The target is a universal stress protein from Moritella, with the sequence: MTINNILCPTDFSDTANKAISYAAEMALKYDATLHLVSVINEIHGFDSFQVLAITPNDIHEHMLKITQEKLDELTTDIKPSIPLHTAVLEGHPSTEITQAAVNFDCDMIVIASHGRTGLEHILIGSVAESVTRQSHCPVLIVK

The starting design is a minibinder of 65 residues: LRKKELLEFMARAGVSYDKLEALKNIDDNIRAIVVIPHPDDGSYTYIHFYIDENGEERTVEITVQ

Predicted structure:
Amino acid sequence: MTINNILCPTDFSDTANKAISYAAEMALKYDATLHLVSVINEIHGFDSFQVLAITPNDIHEHMLKITQEKLDELTTDIKPSIPLHTAVLEGHPSTEITQAAVNFDCDMIVIASHGRTGLEHILIGSVAESVTRQSHCPVLIVK
Amino acid sequence: LRKKELLEFMARAGVSYDKLEALKNIDDNIRAIVVIPHPDDGSYTYIHFYIDENGEERTVEITVQ
């Protein structure tokens, strides 16, 4: 099995940071490109923002910019060592992650066992579990 | 990593009861799991990486239809 492209999704949690460290080490070892992605969900509560005179597009563009800035910060220490790409995706996390793996020709997905809402007593979060069922390539789940 | 949660995850993945018994002896030291899809027959291989009582890295491999 040849590993040329590794996908690592992040929600910027501590467990996601561990997954990034594993993915970066693997990318270095296999001379592979690391694809670091973050998925933002659809913004709900639009009626709440009407009081602030903010449009949905303004919120959307702000969230994209902040998320991309966060990804750029994470890559500062990694980028000199390996080929690295970042992307901000929008939609359902497990669907967007598995589609990104196809779109980027990824040979492996490295994913944290929990997301931001992870409960300490749950081994594998719903996003990670869904990705393992949908993925065309091997999935490494990191604790 | 709690053994009960691992057994529940593997049961949801379709692991048979007999194979779940093999996982019951693993300590709560599972560090990572690799899930390998086999599209030709629709099976999945689960490779569990854990630290044994001597501090050595070990694996348990289970294939699920």

The site on the target includes a hydrophobic strand, Val139 to Val142, with Cys137 and Pro138 leading into it and Lys143 following. Nearby are a loop carrying His121, Ile122, Leu123 and Ile124, and helices that contribute Tyr22, Glu129, Thr132 and Arg133. All structures and binding effects described here are computed predictions rather than measurements. Each trial alters the best design so far, called the reference, and is compared with it. The first reference is the starting design, which cannot be placed on the target with confidence.

Trial 1 makes the change R2T in the binder's N-terminal loop, and the variant ranks lower. A long, positively charged side chain gives way to a short, neutral one. Neither design has a reliable binding mode, so no particular contact can be blamed. Arg2 stays.

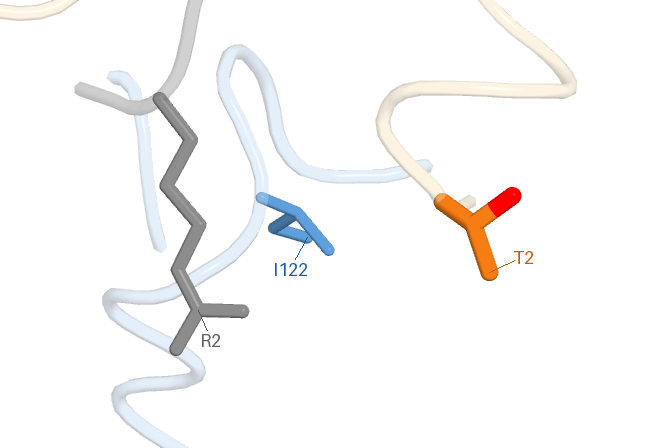
R2T near target Ile122, with the old binder laid onto the new pose; the old side chain is gray, the new one orange and the target's residues blue. The close-ups each come from a single predicted structure, whose polar contacts are dashed; some don't hold up in repeat predictions, and the text doesn't count them.

Trial 2 introduces R31I in the binder's first strand, and predicted binding is improved. The binder now takes a defined position, with the backbone of Ile31 hydrogen-bonded to that of target Lys143. Isoleucine favors extended conformations and may help this strand pair with the target, although a backbone bond does not itself explain a side-chain preference. The variant becomes the reference.

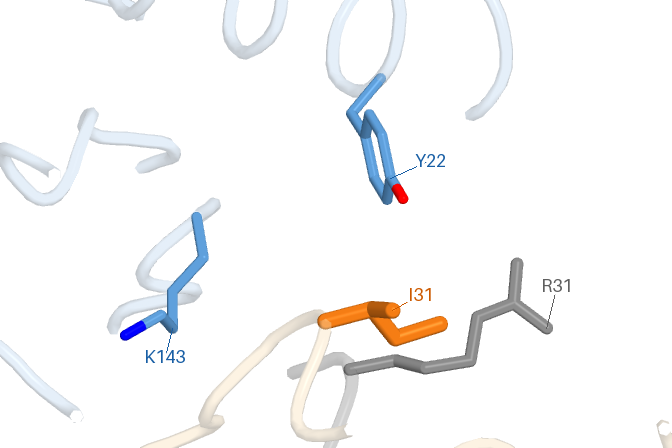
R31I, shown with target Tyr22 and Lys143.

In trial 3, the double change I33V/P37A ranks far lower. Both positions lie in the binder's first strand. In the reference, Ile33 rests against target Ile124 and makes a backbone hydrogen bond to target Ile141, while Pro37 lies against target Cys137. With both side chains trimmed, the binder's placement becomes uncertain again. Lost hydrophobic packing is a plausible cause, but the effects of the two changes cannot be separated. Neither is kept.

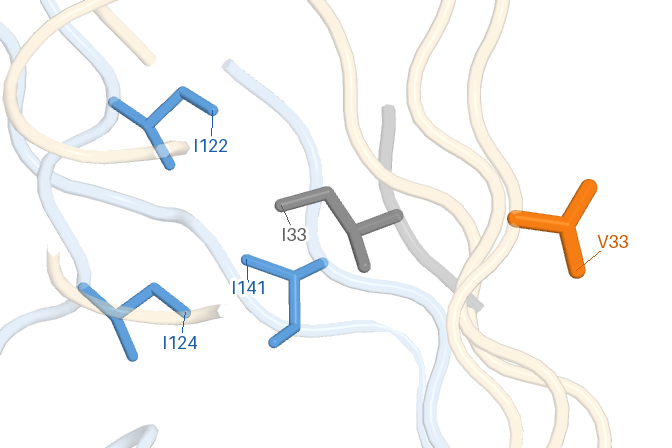
I33V, with the variant laid onto the earlier design's pose beside target Ile122, Ile124 and Ile141.

Trial 4 tests L6Y in the binder's first helix, and predicted binding is greatly improved. Leu6 only grazes target Ile124, whereas Tyr6 packs against both Leu123 and Ile124. Binder Leu1 also gains a backbone hydrogen bond to target Leu123. The broad aromatic ring probably covers this hydrophobic loop more fully and helps seat the binder's N-terminus beside it. Tyr6 is carried forward.

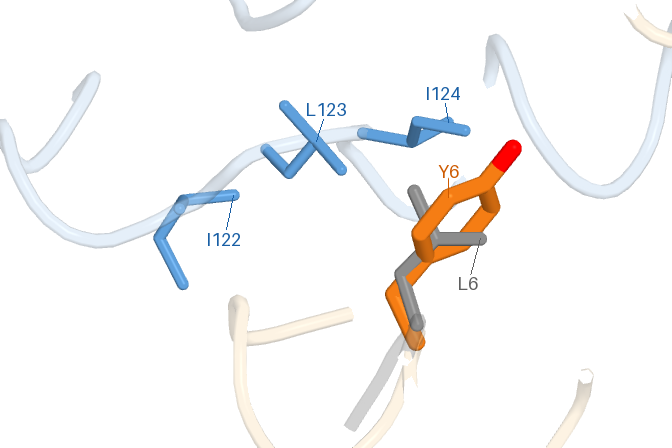
L6Y beside target Ile122, Leu123 and Ile124.

With V34L, in the first strand, trial 5 ranks higher. Both the old and the new side chain contact target Leu140, and farther along the strand binder Pro37 gains a contact with target Pro138. Leucine reaches farther and branches farther from the backbone than valine, which may let the strands fit together more comfortably. Leu34 joins the reference.

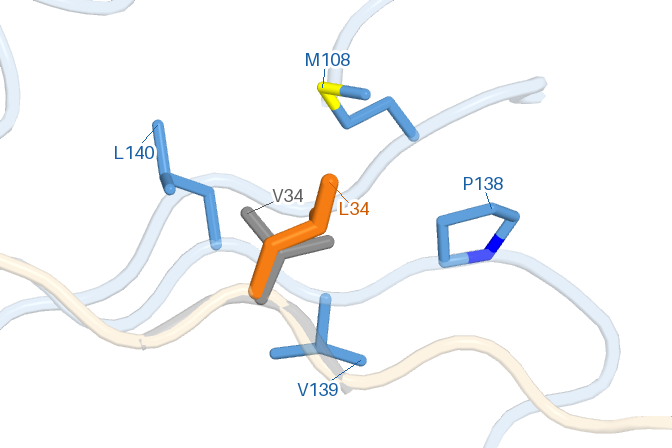
V34L among target Met108, Pro138, Val139 and Leu140.

Trial 6 makes the change I31E and leaves predicted binding essentially unchanged. Glu31 forms the same backbone hydrogen bond to target Lys143 as Ile31. An acid near a lysine might suggest a salt bridge, but none appears in the model. The reference keeps Ile31.

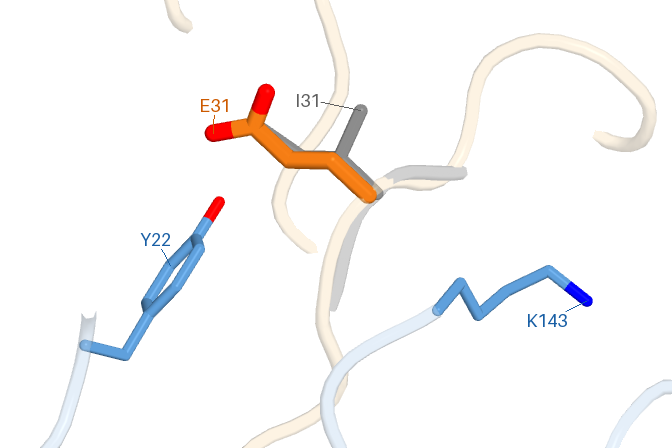
I31E, shown with target Tyr22 and Lys143.

In trial 7, A32V reduces predicted binding. Ala32, in the binder's first strand, makes only light contact with target Leu140, Ile141 and Val142, while valine packs against target Tyr22, Leu140 and Val142. More contact is therefore not always an advantage. The two extra methyl groups may crowd a place where the chains need to approach closely. Ala32 is retained.

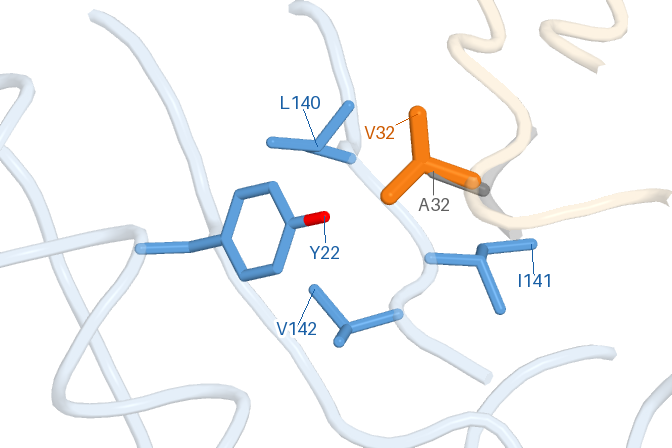
A32V with target Tyr22, Leu140, Ile141 and Val142.

Trial 8, V35I, ranks about level with the reference. At this first-strand position, either residue lies against target Thr132 and forms a backbone hydrogen bond to target Val139. Both are β-branched and suit a strand, and the additional carbon finds no new partner. Val35 remains.

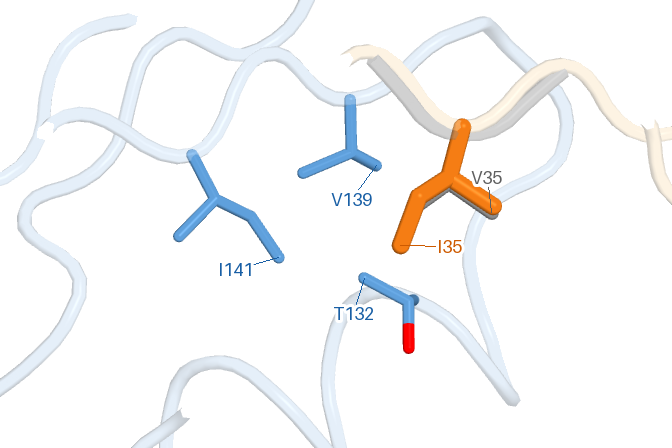
V35I beside target Thr132, Val139 and Ile141.

Trial 9 applies Y6L, and the design ranks lower. Back in the binder's helix, now in a design containing Leu34, leucine contacts target Leu123 but lacks tyrosine's packing against Ile124. As in trial 4, it appears unable to engage both loop residues well at once. Tyr6 stays.

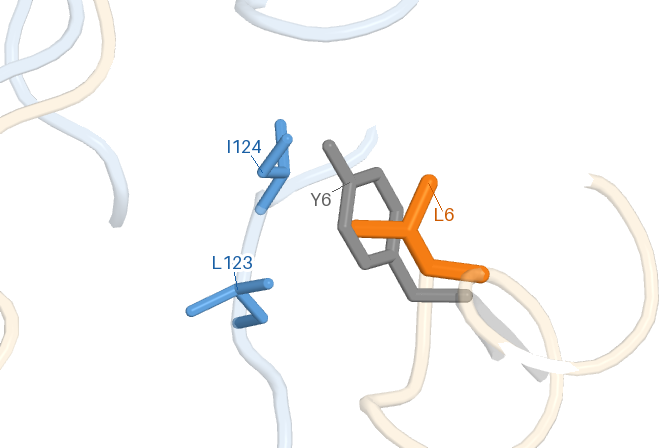
Y6L next to target Leu123 and Ile124.

The change in trial 10 is L34I, and predicted binding is reduced. Both isomers pack against target Leu140, so the contacts alone do not explain the difference. Isoleucine shares its β-branch with valine, which also ranks below leucine here, suggesting that shape matters more than volume. Leu34 is kept.

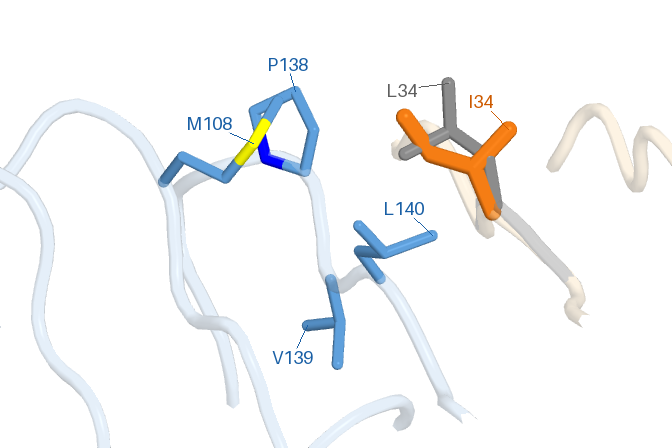
L34I among target Met108, Pro138, Val139 and Leu140.

Trial 11 combines two changes, Y6F/I30Q, and predicted binding is sharply reduced. Phe6, lacking the tyrosine hydroxyl, keeps the contact with target Leu123 but loses that with Ile124. In the binder loop before the first strand, Gln30 lies against target Lys143 as Ile30 does, though a polar amide may be a poorer partner for the lysine's hydrocarbon stem. Either change, or both, could be responsible, and the reference takes neither.

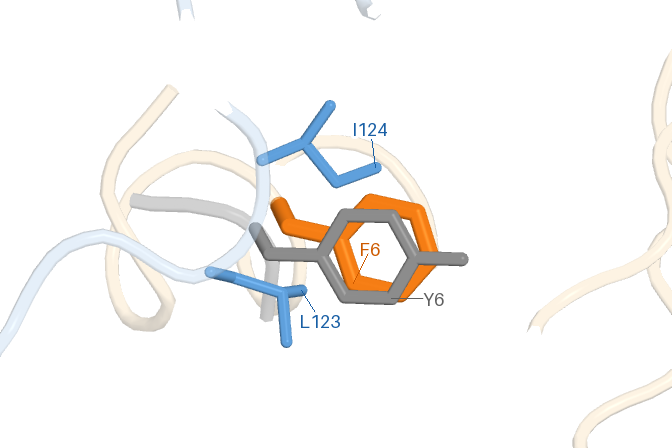
Y6F next to target Leu123 and Ile124.

In trial 12, F9Y leaves the ranking about the same. From the binder's first helix, either ring only brushes target Arg133. A hydrogen bond appears between binder Tyr46 and that arginine but brings no evident gain, perhaps because it replaces bonds to water. Phe9 remains.

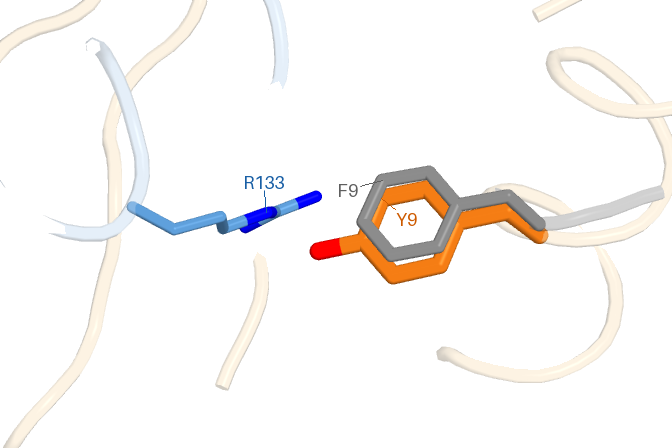
F9Y near target Arg133.

Trial 13 tests R2D, and predicted binding is effectively unchanged. Binder Arg2 packs against target His121 and hydrogen-bonds to it, whereas aspartate makes only glancing contacts with target His121, Ile122 and Leu123. Since even a charge reversal is tolerated, the arginine's interactions seem to contribute little overall. The change is not adopted.

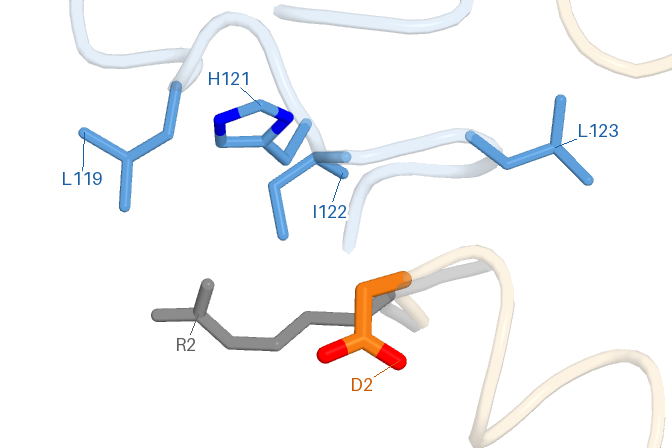
R2D with target Leu119, His121, Ile122 and Leu123.

With Y6M, trial 14 ranks lower. Methionine reaches target Leu123 but gives up the packing against Ile124, and a new contact between binder Lys3 and target Leu123 does not compensate. A flexible hydrophobic chain appears to be a poor substitute for a side chain that spans both residues. The reference retains Tyr6.

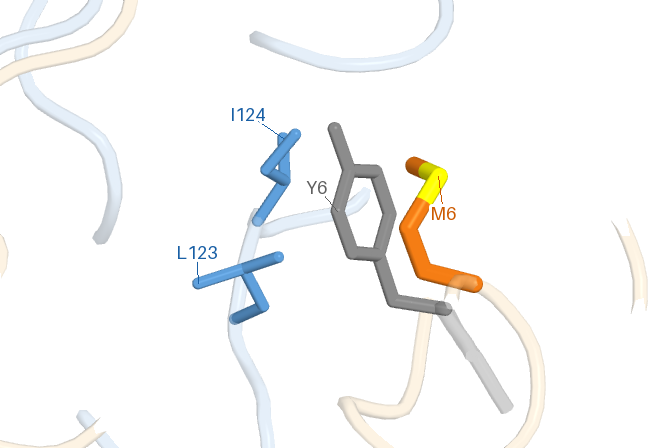
Y6M next to target Leu123 and Ile124.

Trial 15 places V60L in the binder's third strand, with no appreciable effect on predicted binding. Neither valine nor leucine makes a persistent contact with the target, so a neutral result is reasonable for this conservative exchange. Val60 stays.

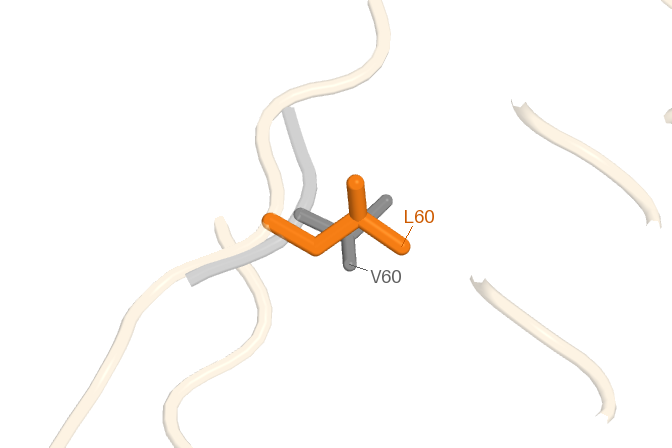
V60L, with no target residue close enough to be drawn.

In trial 16, I31K ranks about the same as the reference. The backbone hydrogen bond to target Lys143 persists. Because glutamate and lysine are both tolerated here, charge repulsion alone is an unlikely explanation for the poorer showing of Arg31 in the starting design. Ile31 is kept.

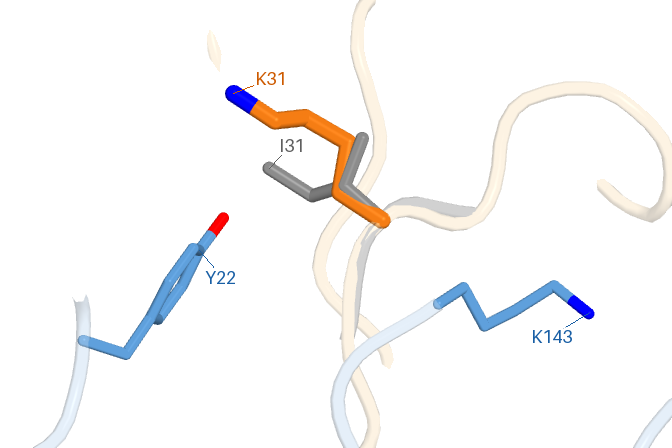
I31K, shown with target Tyr22 and Lys143.

Trial 17 introduces I31W, and predicted binding is again about unchanged. Tryptophan preserves the backbone bond to target Lys143 and adds packing against target Tyr22, without a net benefit. In this reference, position 31 seems to act mainly through its backbone. Isoleucine remains in place.

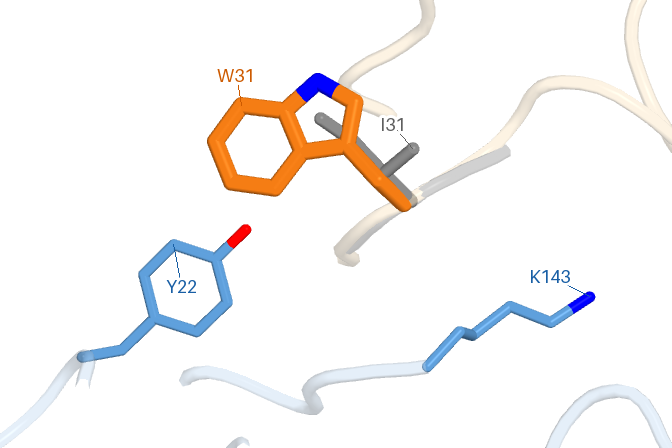
I31W, shown with target Tyr22 and Lys143.

Trial 18 alters the binder's N-terminal loop with L1M/R2T, and the variant ranks higher. Like Leu1, Met1 forms backbone hydrogen bonds to target Leu123 and Ile124 and rests against Glu129. Thr2 still packs against target His121 but lacks the hydrogen bond made by arginine. These contacts do not account for the gain. R2T alone ranks lower in trial 1, but in a different background with an uncertain pose, so neither change can be credited separately. Both are carried forward.

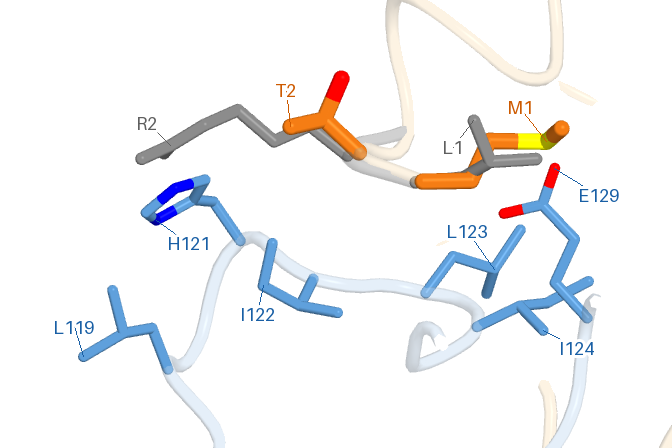
L1M/R2T with target Leu119, His121, Ile122, Leu123, Ile124 and Glu129.

The best design overall is that of trial 18, which carries L1M/R2T/L6Y/R31I/V34L. It ranks far higher than the start, and its interface is predicted with confidence.

Its sequence is: MTKKEYLEFMARAGVSYDKLEALKNIDDNIIAILVIPHPDDGSYTYIHFYIDENGEERTVEITVQ

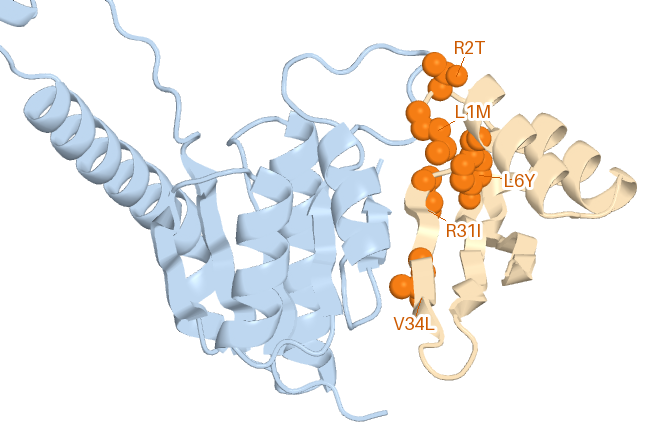
The whole final complex, with the target pale blue, the binder pale orange and the side chains that differ from the start as orange spheres.

For this target, the predictions favor a binder that pairs a strand with the target's strand while holding the neighboring loop. Binder Ile31, Ile33 and Val35 make backbone hydrogen bonds to target Lys143, Ile141 and Val139, respectively. Nonpolar side chains surround this pairing: binder Ile30 meets target Lys143, Ile33 meets Leu123 and Ile124, Leu34 meets Leu140, Val35 meets Thr132, Ile36 meets Pro138, and Pro37 meets Cys137 and Pro138. Along the binder strand, the preference is for small alanine over valine at position 32, and for leucine over the β-branched valine and isoleucine at 34. Position 35 accepts valine or isoleucine, and position 31 accepts aliphatic, aromatic or charged residues, although arginine ranks lower in the starting background.

At the target loop, the predictions favor tyrosine at binder position 6, the only residue tried there that packs against both Leu123 and Ile124. The binder's N-terminus adds backbone hydrogen bonds, from Met1 to those same target residues and from Lys3 to target His121, with Met1 and Thr2 favored as a pair. Leucine and methionine at position 6 are best avoided, as are the combinations I33V/P37A and Y6F/I30Q, which bring the largest predicted losses. Extra contacts with target Tyr22 or Arg133 offer no predicted advantage in the variants tried.